# Designing a nanobody against a Listeria DUF2577 protein

The target is a DUF2577 domain-containing protein from Listeria.

Target sequence: MKKQIQSIVKGVLNSEVLADFVPGEILNIAPLSVKINDNDKLILSGEQVQITEGFMERGPVEGDRVLCARLKGGQLFVVLDRLI

Starting nanobody, numbered sequentially along the chain: DVQLVESGGGLVQPGGSLRLSCAASGFTSSIRVMGWFRQAPGKEREFIGAITLKGGNTYYAVSEKGRFTISRDNSKNTLYLQMNSLRPEDTAVYYCAAPGSLLFNLDKPSSYDYWGQGTLVTVSS

The predicted pose of the binder on its target:
């Protein structure tokens, strides 16, 4: 009973599409390309990554360290702002 | 609610220069970024570059770097595209555009909600 309930709870949590925040580095602005978690195998581009208009107005450049929101189970990342 | 009108297109010889203008009107206080695109016959719209209205930061497509310059006159809500050393492959309809959403990609036409009708540039001898 107790172990079966725990398994059901873990199953529900794993089925949820949760957002979280990850660090990144801007590799290019146009087209937008971002490396996630300092991992050369996690380079996002195209429709997978977008930037906020507010951050864009502040003049992001290649090499900026940024905070990203990971959405839709990793289908979309949003570059939120520069980390300093 | 935002209206964009391009002007300054025309016929120019190879090696020539041309300056395009984009006048913005209507509810323009929310615009923070403006971009230039072009579309040659039978091709998709191609990003040229963009400017942020605060701070004046410019970003260019790699293929056009060095020949084209984007600038803006804040007092007139006018965006400019200075094109130098023009080539026949620069023949296209040129568009200015502005996004209307909080999230976007600078170089993707789908990120822009407001578009002008375009101005034709023909580079031919």
């Amino acid at each position: 009973m107790k172990k079966q309930i725990q398994s059901i709870v873990k199953g529900v949590l794993n089925s949820e599409v949760l957002a979280d925040f990850v660090p990144g580095e801007i590799l290019n602005i146009a087209p937008l390309s971002v490396k996630i978690n300092d991992n050369d195998k996690l380079i996002l581009s195209g429709e997978q990554v977008q930037i906020t208009e507010g951050f864009m107005e502040r003049g992001p450049v290649e090499g900026d360290r940024v905070l990203c929101a990971r959405l839709k189970g990793g289908q979309l990342f949003v570059v939120l702002d520069r980390l300093i | 609610d935002v209206q964009l009108v391009e002007s300054g297109g025309g016929l120019v010889q190879p090696g020539g220069s041309l300056r395009l203008s984009c006048a913005a009107s209507g509810f323009t206080s929310s615009i923070r970024v403006m971009g230039w695109f072009r579309q040659a016959p039978g091709k998709e719209r191609e990003f040229i570059g963009a400017i942020t209205l605060k701070g004046g930061n410019t970003y260019y497509a790699v293929s056009e770097k060095g020949r084209f310059t984007i600038s803006r006159d804040n007092s007139k809500n006018t965006l400019y595209l200075q094109m130098n050393s023009l080539r026949p492959e620069d023949t296209a309809v040129y568009y200015c555009a502005a996004p209307g959403s909080l999230l976007f990609n600078l170089d993707k036409p789908s990120s822009y909600d407001y578009w002008g009708q375009g101005t034709l540039v023909t580079v031919s001898s």

All structures and binding effects described here are computational predictions, not measurements.

## CDR3 beside the target strand, CDR2 beside the helix

The first step, N105F in the binder's CDR3, scores below the starting design, which remains the current lead. The asparagine side chain hydrogen-bonds to the backbone of target V49, in a strand. Phenylalanine has no polar group to do this, a likely reason for the loss, although the variant cannot be placed reliably on the target.

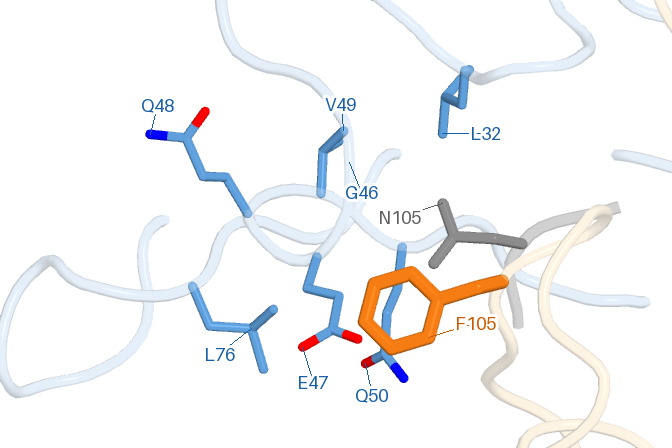
N105F is shown near target G46, V49 and Q50, with the old side chain in gray, the new one in orange and target residues in blue. Dashes in these pictures mark polar contacts in a single prediction; some don't hold up in repeat predictions, and the text doesn't count them.

With K54Y/L102P/K108L, predicted affinity rises, and this design becomes the current lead. In CDR2, Y54 keeps the contact with target E57 and adds a hydrogen bond from its backbone, while binder G55 and N57 also gain bonds to that glutamate. In CDR3, P102 preserves the backbone bond to target E53. L108 rests against target loop residues G46 and E47, whereas lysine has no lasting contact. The credit cannot be divided among the three substitutions.

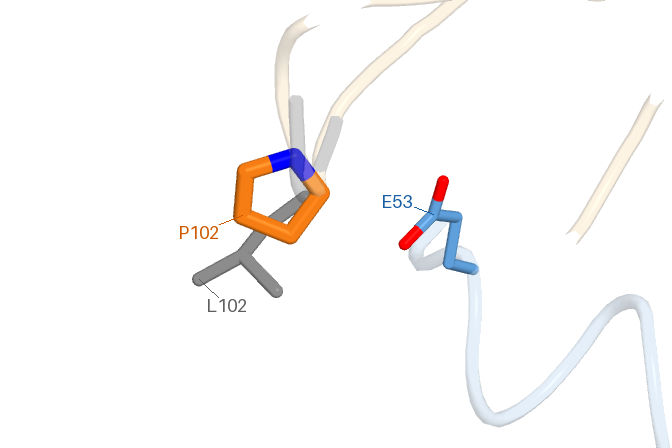
L102P is shown beside target E53.

N105M scores far below the current lead. In the lead, N105 touches target L32 and hydrogen-bonds to the backbones of target G46 and V49. The variant has no reliable modelled position, but methionine, like phenylalanine, cannot donate those bonds. This suggests that the site needs a polar partner for the target's main chain.

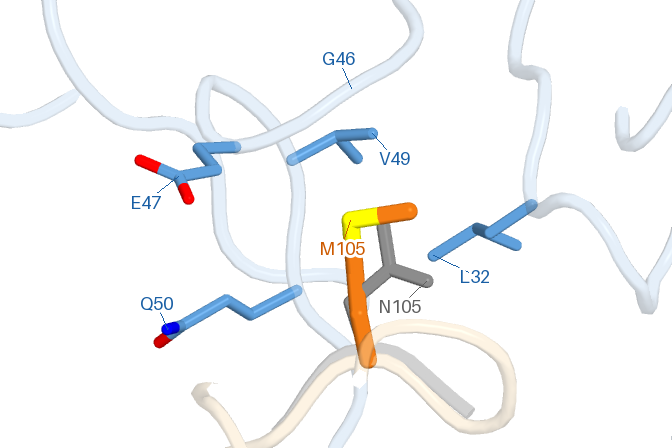
N105M is shown with target L32, G46 and V49.

G55S, in CDR2, is predicted to be helpful and is carried forward. Glycine bonds to target E57 through its backbone alone. Serine keeps that bond, lies against the glutamate and adds hydrogen bonds to both its side chain and its backbone. A small hydroxyl group seems well suited to this spot near the end of the target helix.

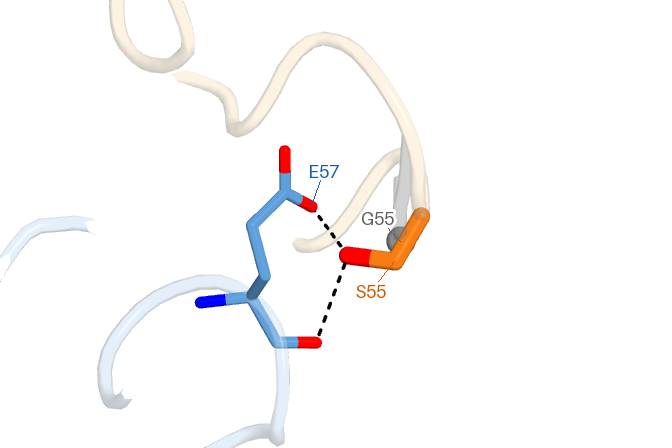
G55S is shown next to target E57.

P102K/N105S/L108K greatly reduces predicted binding. K102 keeps the backbone bond to target E53 and adds a salt bridge, but the other positions give up contacts. S105 retains the bond to target V49 without reaching G46 or L32, and K108 touches target G46 but no longer E47. Serine may be too short to replace asparagine, though this step does not isolate it.

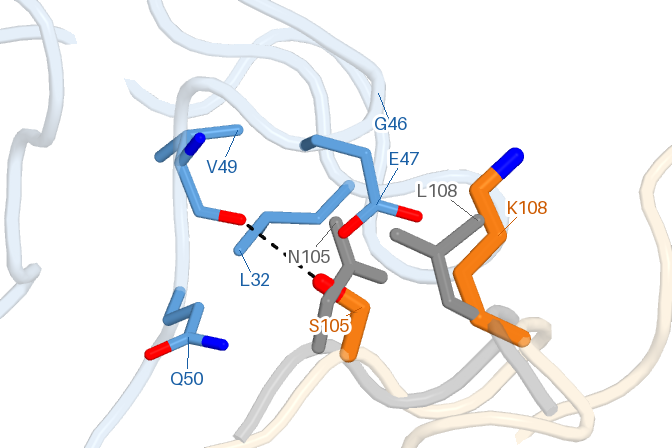
N105S and L108K are shown with target L32, G46, E47 and V49.

N57P/L103T/L108N underperforms the current lead in silico. Proline cannot make the hydrogen bonds that binder N57 offers to the backbones of target M56 and E57. T103 keeps leucine's contacts and adds a hydrogen bond to target Q50, while N108 trades packing against target G46 and E47 for a bond to E47. The new polar contacts apparently do not repay the losses.

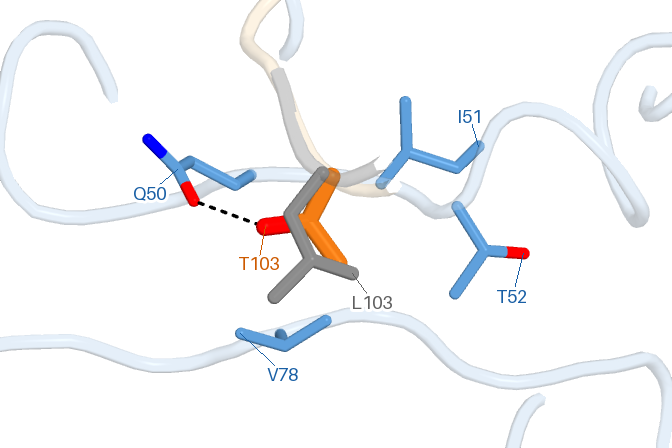
L103T is shown among target Q50, I51, T52 and V78.

L103V improves predicted binding and joins the current lead. Leucine contacts target T52 and V78, and valine touches Q50 as well. Binder V33 also gains contact with target M56. A compact, β-branched side chain may sit more snugly on these strands. Threonine has a similar shape and the same neighbours, so its companion substitutions may account for the previous result.

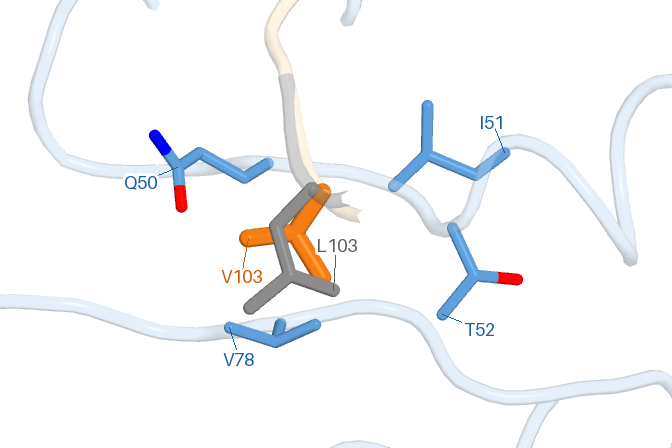
L103V is shown against target Q50, I51, T52 and V78.

## Around the target helix and the flanking loops

Predicted affinity falls sharply with R32K/N57R/N105F. In CDR1, K32 forms a salt bridge with target E57 but loses arginine's contacts with E53. R57 lies against target G59 and V61 instead of bonding to the helix backbone. F105 only grazes the target and lacks asparagine's hydrogen bonds. N105F is already unfavourable alone in an earlier design, so it probably contributes here.

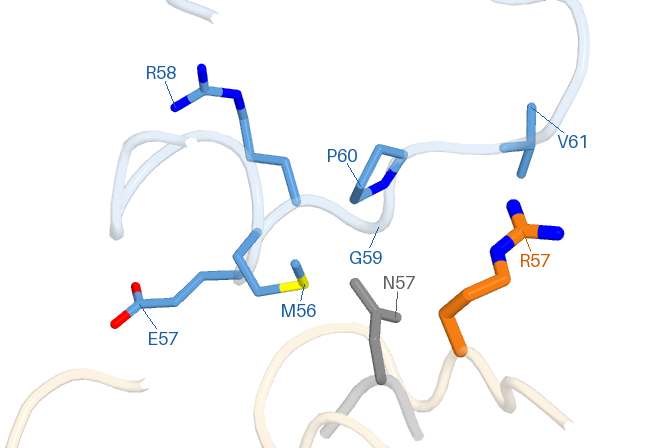
N57R is shown along target M56 through V61.

Y54A leaves predicted binding essentially unchanged, and the current lead keeps tyrosine. Alanine loses the packing against target E57 but preserves the hydrogen bond from its own backbone. The aromatic ring therefore seems dispensable.

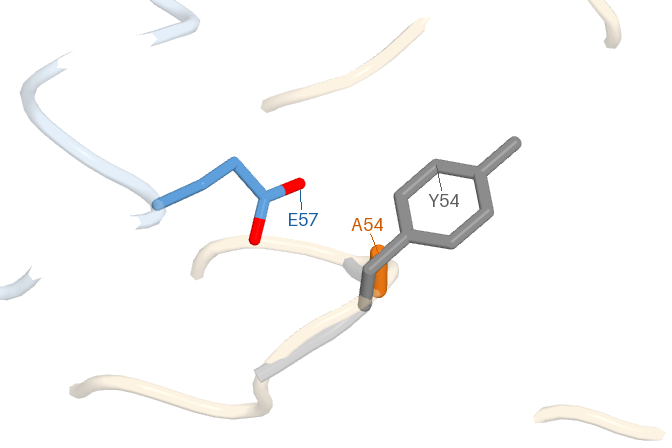
Y54A is shown beside target E57.

Y59W, also in CDR2, is predicted to be harmless, but brings no gain and is not adopted. Both rings cover target I29 and M56, and tryptophan extends to P60. Elsewhere, binder L53 loses its bond to target E57, and framework V62 parts from target A30 and P31. The gains and losses may cancel.

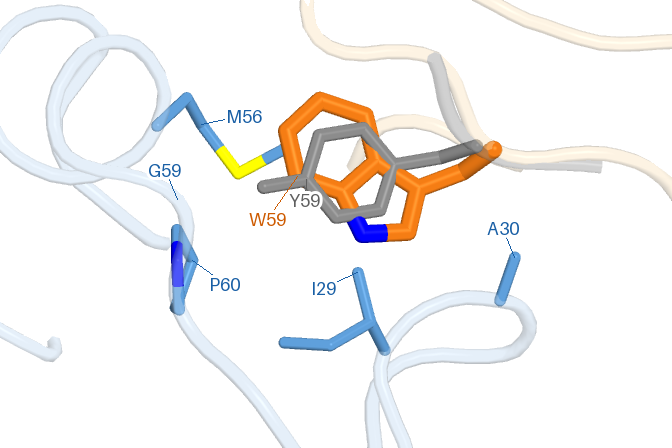
Y59W is shown with target I29, M56 and P60.

S30R/P102R/V103Q scores below the current lead. Binder position 30 hardly engages the target as either residue, and R102 keeps the backbone bond to target E53 while adding some packing. Q103 retains target V78 but loses Q50 and T52, and binder R32 and V33 lose their backbone bonds to target E53. Either set of losses could matter.

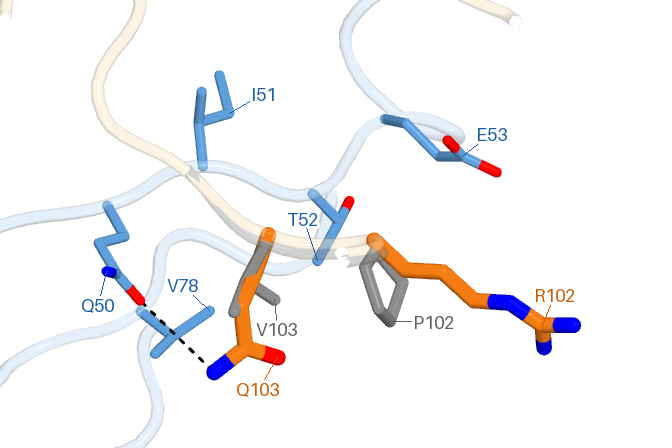
V103Q and P102R are shown near target Q50, T52, E53 and V78.

D107N, in CDR3, scores about level with the current lead, so aspartate stays. Both residues touch target P31 and hydrogen-bond to the backbone of target L32. This loop appears to care more about size and hydrogen bonding than about negative charge.

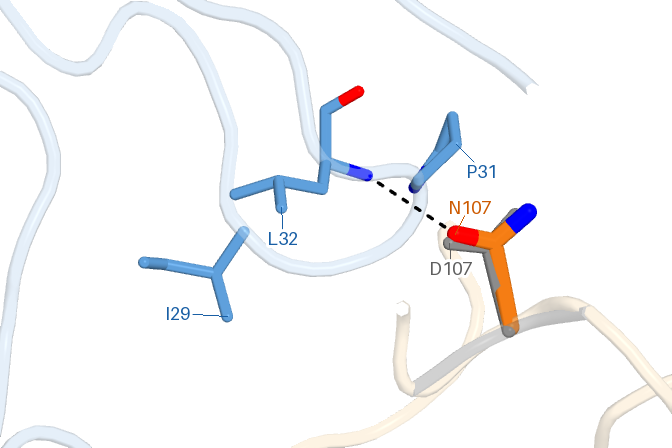
D107N is shown with target I29, P31 and L32.

Y54K/Y59A/N105I is predicted to be very harmful. K54 keeps only the backbone bond to target E57, much as the tolerated alanine does. A59 scarcely reaches target I29 and M56, which tyrosine covers. I105 leans on target E47 and Q50 but cannot bond to the backbones of G46 and V49. Positions 59 and 105 are thus the likelier causes, although their effects are not separated.

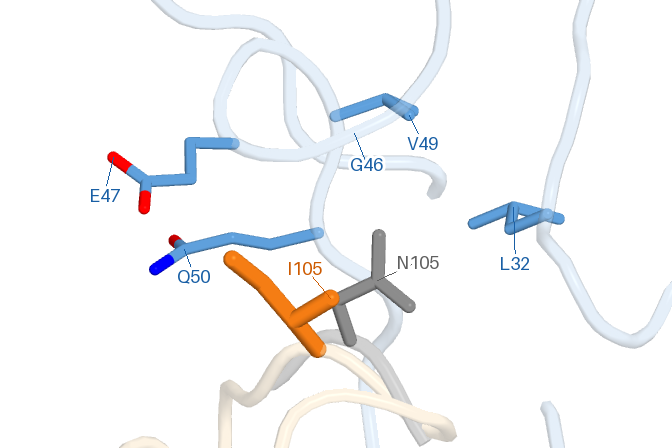
N105I is shown among target G46, E47, V49 and Q50.

## CDR1 and CDR2 near target E53 and E57

R32Y reduces predicted binding. Tyrosine still touches target E53 and E57, but the backbones of binder residues 32 and 33 no longer bond to E53, and binder T52 loses its hydrogen bond to E57. The ring may disturb this polar network. The E53 bonds also vanish with the harmless Y54A, however, so their loss alone is not a sufficient explanation.

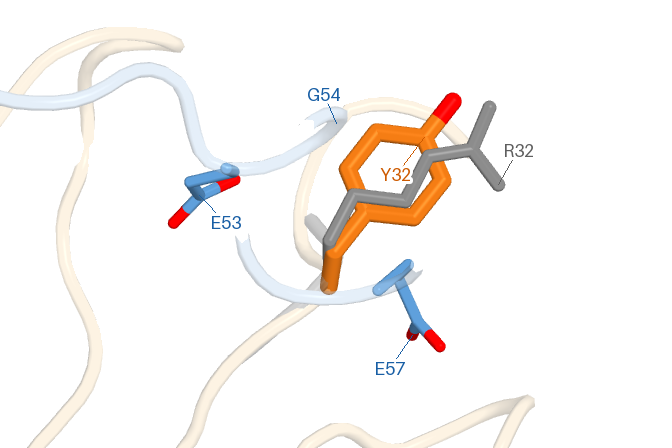
R32Y is shown beside target E53, G54 and E57.

With G56A, predicted affinity holds steady, and glycine is retained. Glycine only brushes target E57, and alanine makes no persistent contact. The added methyl group seems to have little to act on.

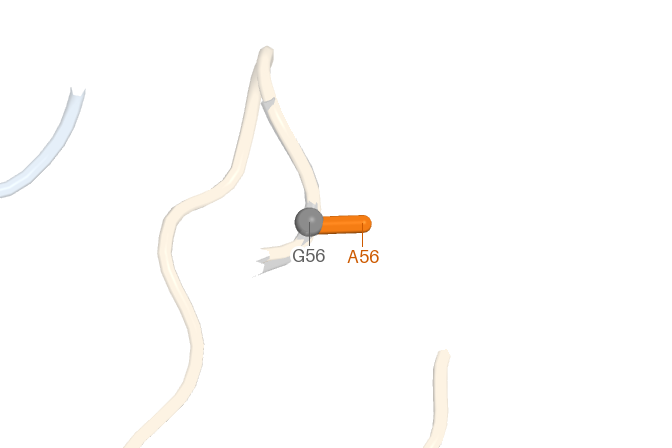
G56A is shown with no target residue close enough to be drawn.

I31L performs about as well as the current lead in silico and is not carried forward. Isoleucine is at the fringe of target E53, and leucine has no regular partner. Neighbouring binder R32 gains a salt bridge with target E57 as the CDR1 backbone bonds to E53 disappear, with no evident net effect.

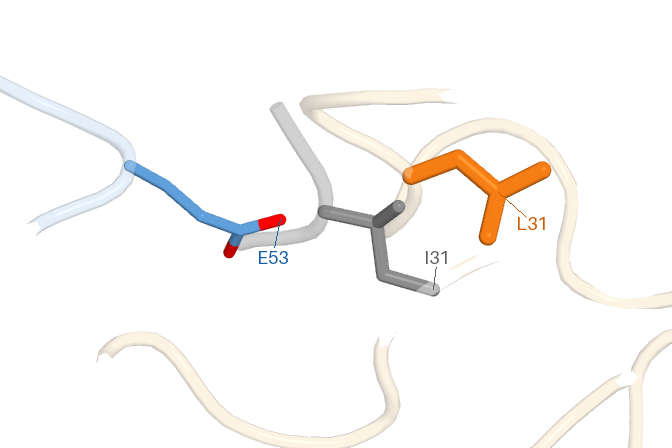
I31L is shown near target E53.

## The target's helix, strands and G46–E47 loop

V33P/T52I/V103F underperforms by a wide margin in silico. Proline has no backbone NH, and P33 loses both valine's bond to target E53 and its contact with M56. Binder I52 still touches target M56 and E57 but lacks threonine's hydroxyl and its bond to E57. F103 contacts target Q50 and V78 but not target T52. All three positions lose something, so none can be singled out.

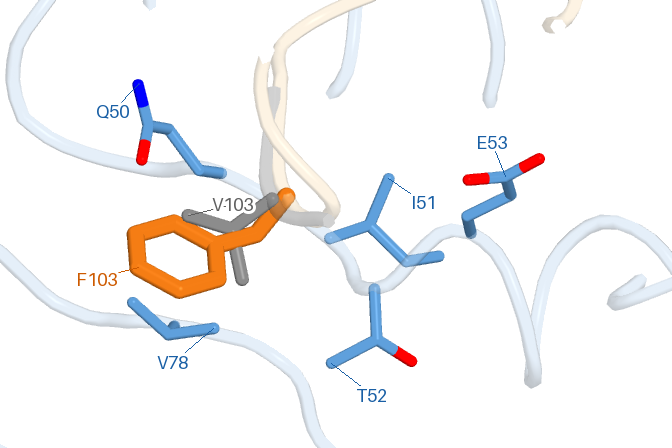
V103F is shown with target Q50, T52, E53 and V78.

L108P makes predicted affinity fall steeply. Leucine rests on target G46 and E47, whereas proline makes no sustained contact, and some CDR1 contacts with target E53 and M56 also disappear. Beyond removing packing, proline's constrained backbone may distort this stretch of CDR3, even though the same residue is accommodated at position 102.

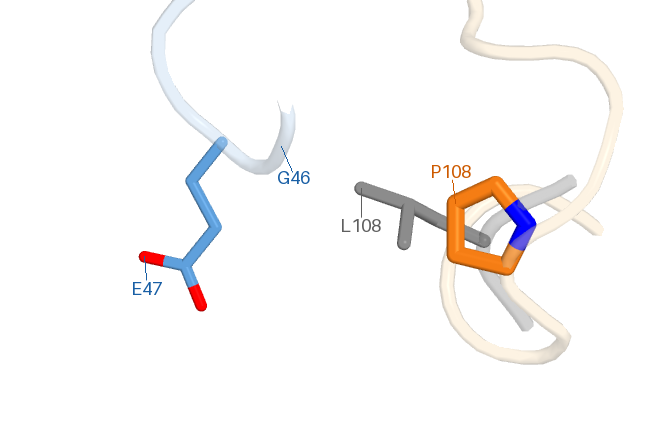
L108P is shown beside target G46 and E47.

I31S/R32Y/V103L is predicted to be harmful. S31, like isoleucine, only skims target E53. Y32 loses the backbone bond to that residue, and L103 gives up target Q50. The result agrees with the single substitutions, which favour arginine over tyrosine at 32 and valine over leucine at 103.

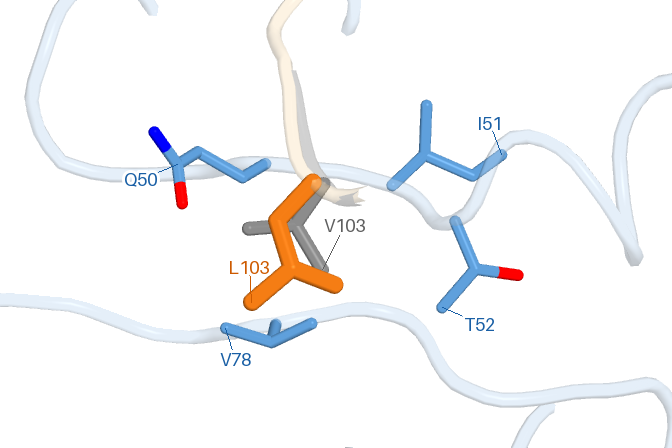
V103L is shown against target Q50, I51, T52 and V78.

## The interface as a whole

The best design carries K54Y/G55S/L102P/L103V/K108L. It scores far above the starting nanobody, and its interface is predicted with confidence.

Final sequence: DVQLVESGGGLVQPGGSLRLSCAASGFTSSIRVMGWFRQAPGKEREFIGAITLYSGNTYYAVSEKGRFTISRDNSKNTLYLQMNSLRPEDTAVYYCAAPGSPVFNLDLPSSYDYWGQGTLVTVSS

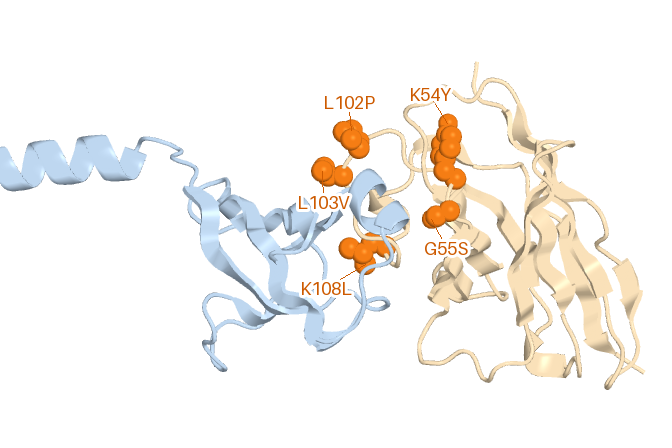
The final complex is shown with the target in pale blue, the binder in pale orange and the side chains that differ from the start as orange spheres.

Along the target's strands and adjoining loops, the predictions favour a CDR3 that combines hydrogen bonds to the main chain with close packing. The clearest preference is for asparagine at binder position 105, bonding to the backbones of target G46 and V49, since every design that replaces it scores lower. Compact valine at 103 suits target Q50, T52 and V78. Binder F104 pairs with the backbone of target I51, and L106 covers target I29 and A30, though neither is varied here. Position 107 accepts aspartate or asparagine, and leucine at 108 fits against target G46 and E47.

At the target helix, the predictions favour small polar side chains around E57, supplied by binder T52, S55 and N57, with the most direct evidence for serine. They also favour keeping binder R32 and V33 beside target E53, and an aromatic residue at 59 over target I29 and M56. Binder positions 31, 54 and 56 tolerate the single substitutions tried.

The predictions argue against hydrophobic side chains at 105, proline at 108 and tyrosine at 32. Less directly, they also argue against gaining a salt bridge or extra packing at the expense of hydrogen bonds to the target's backbone.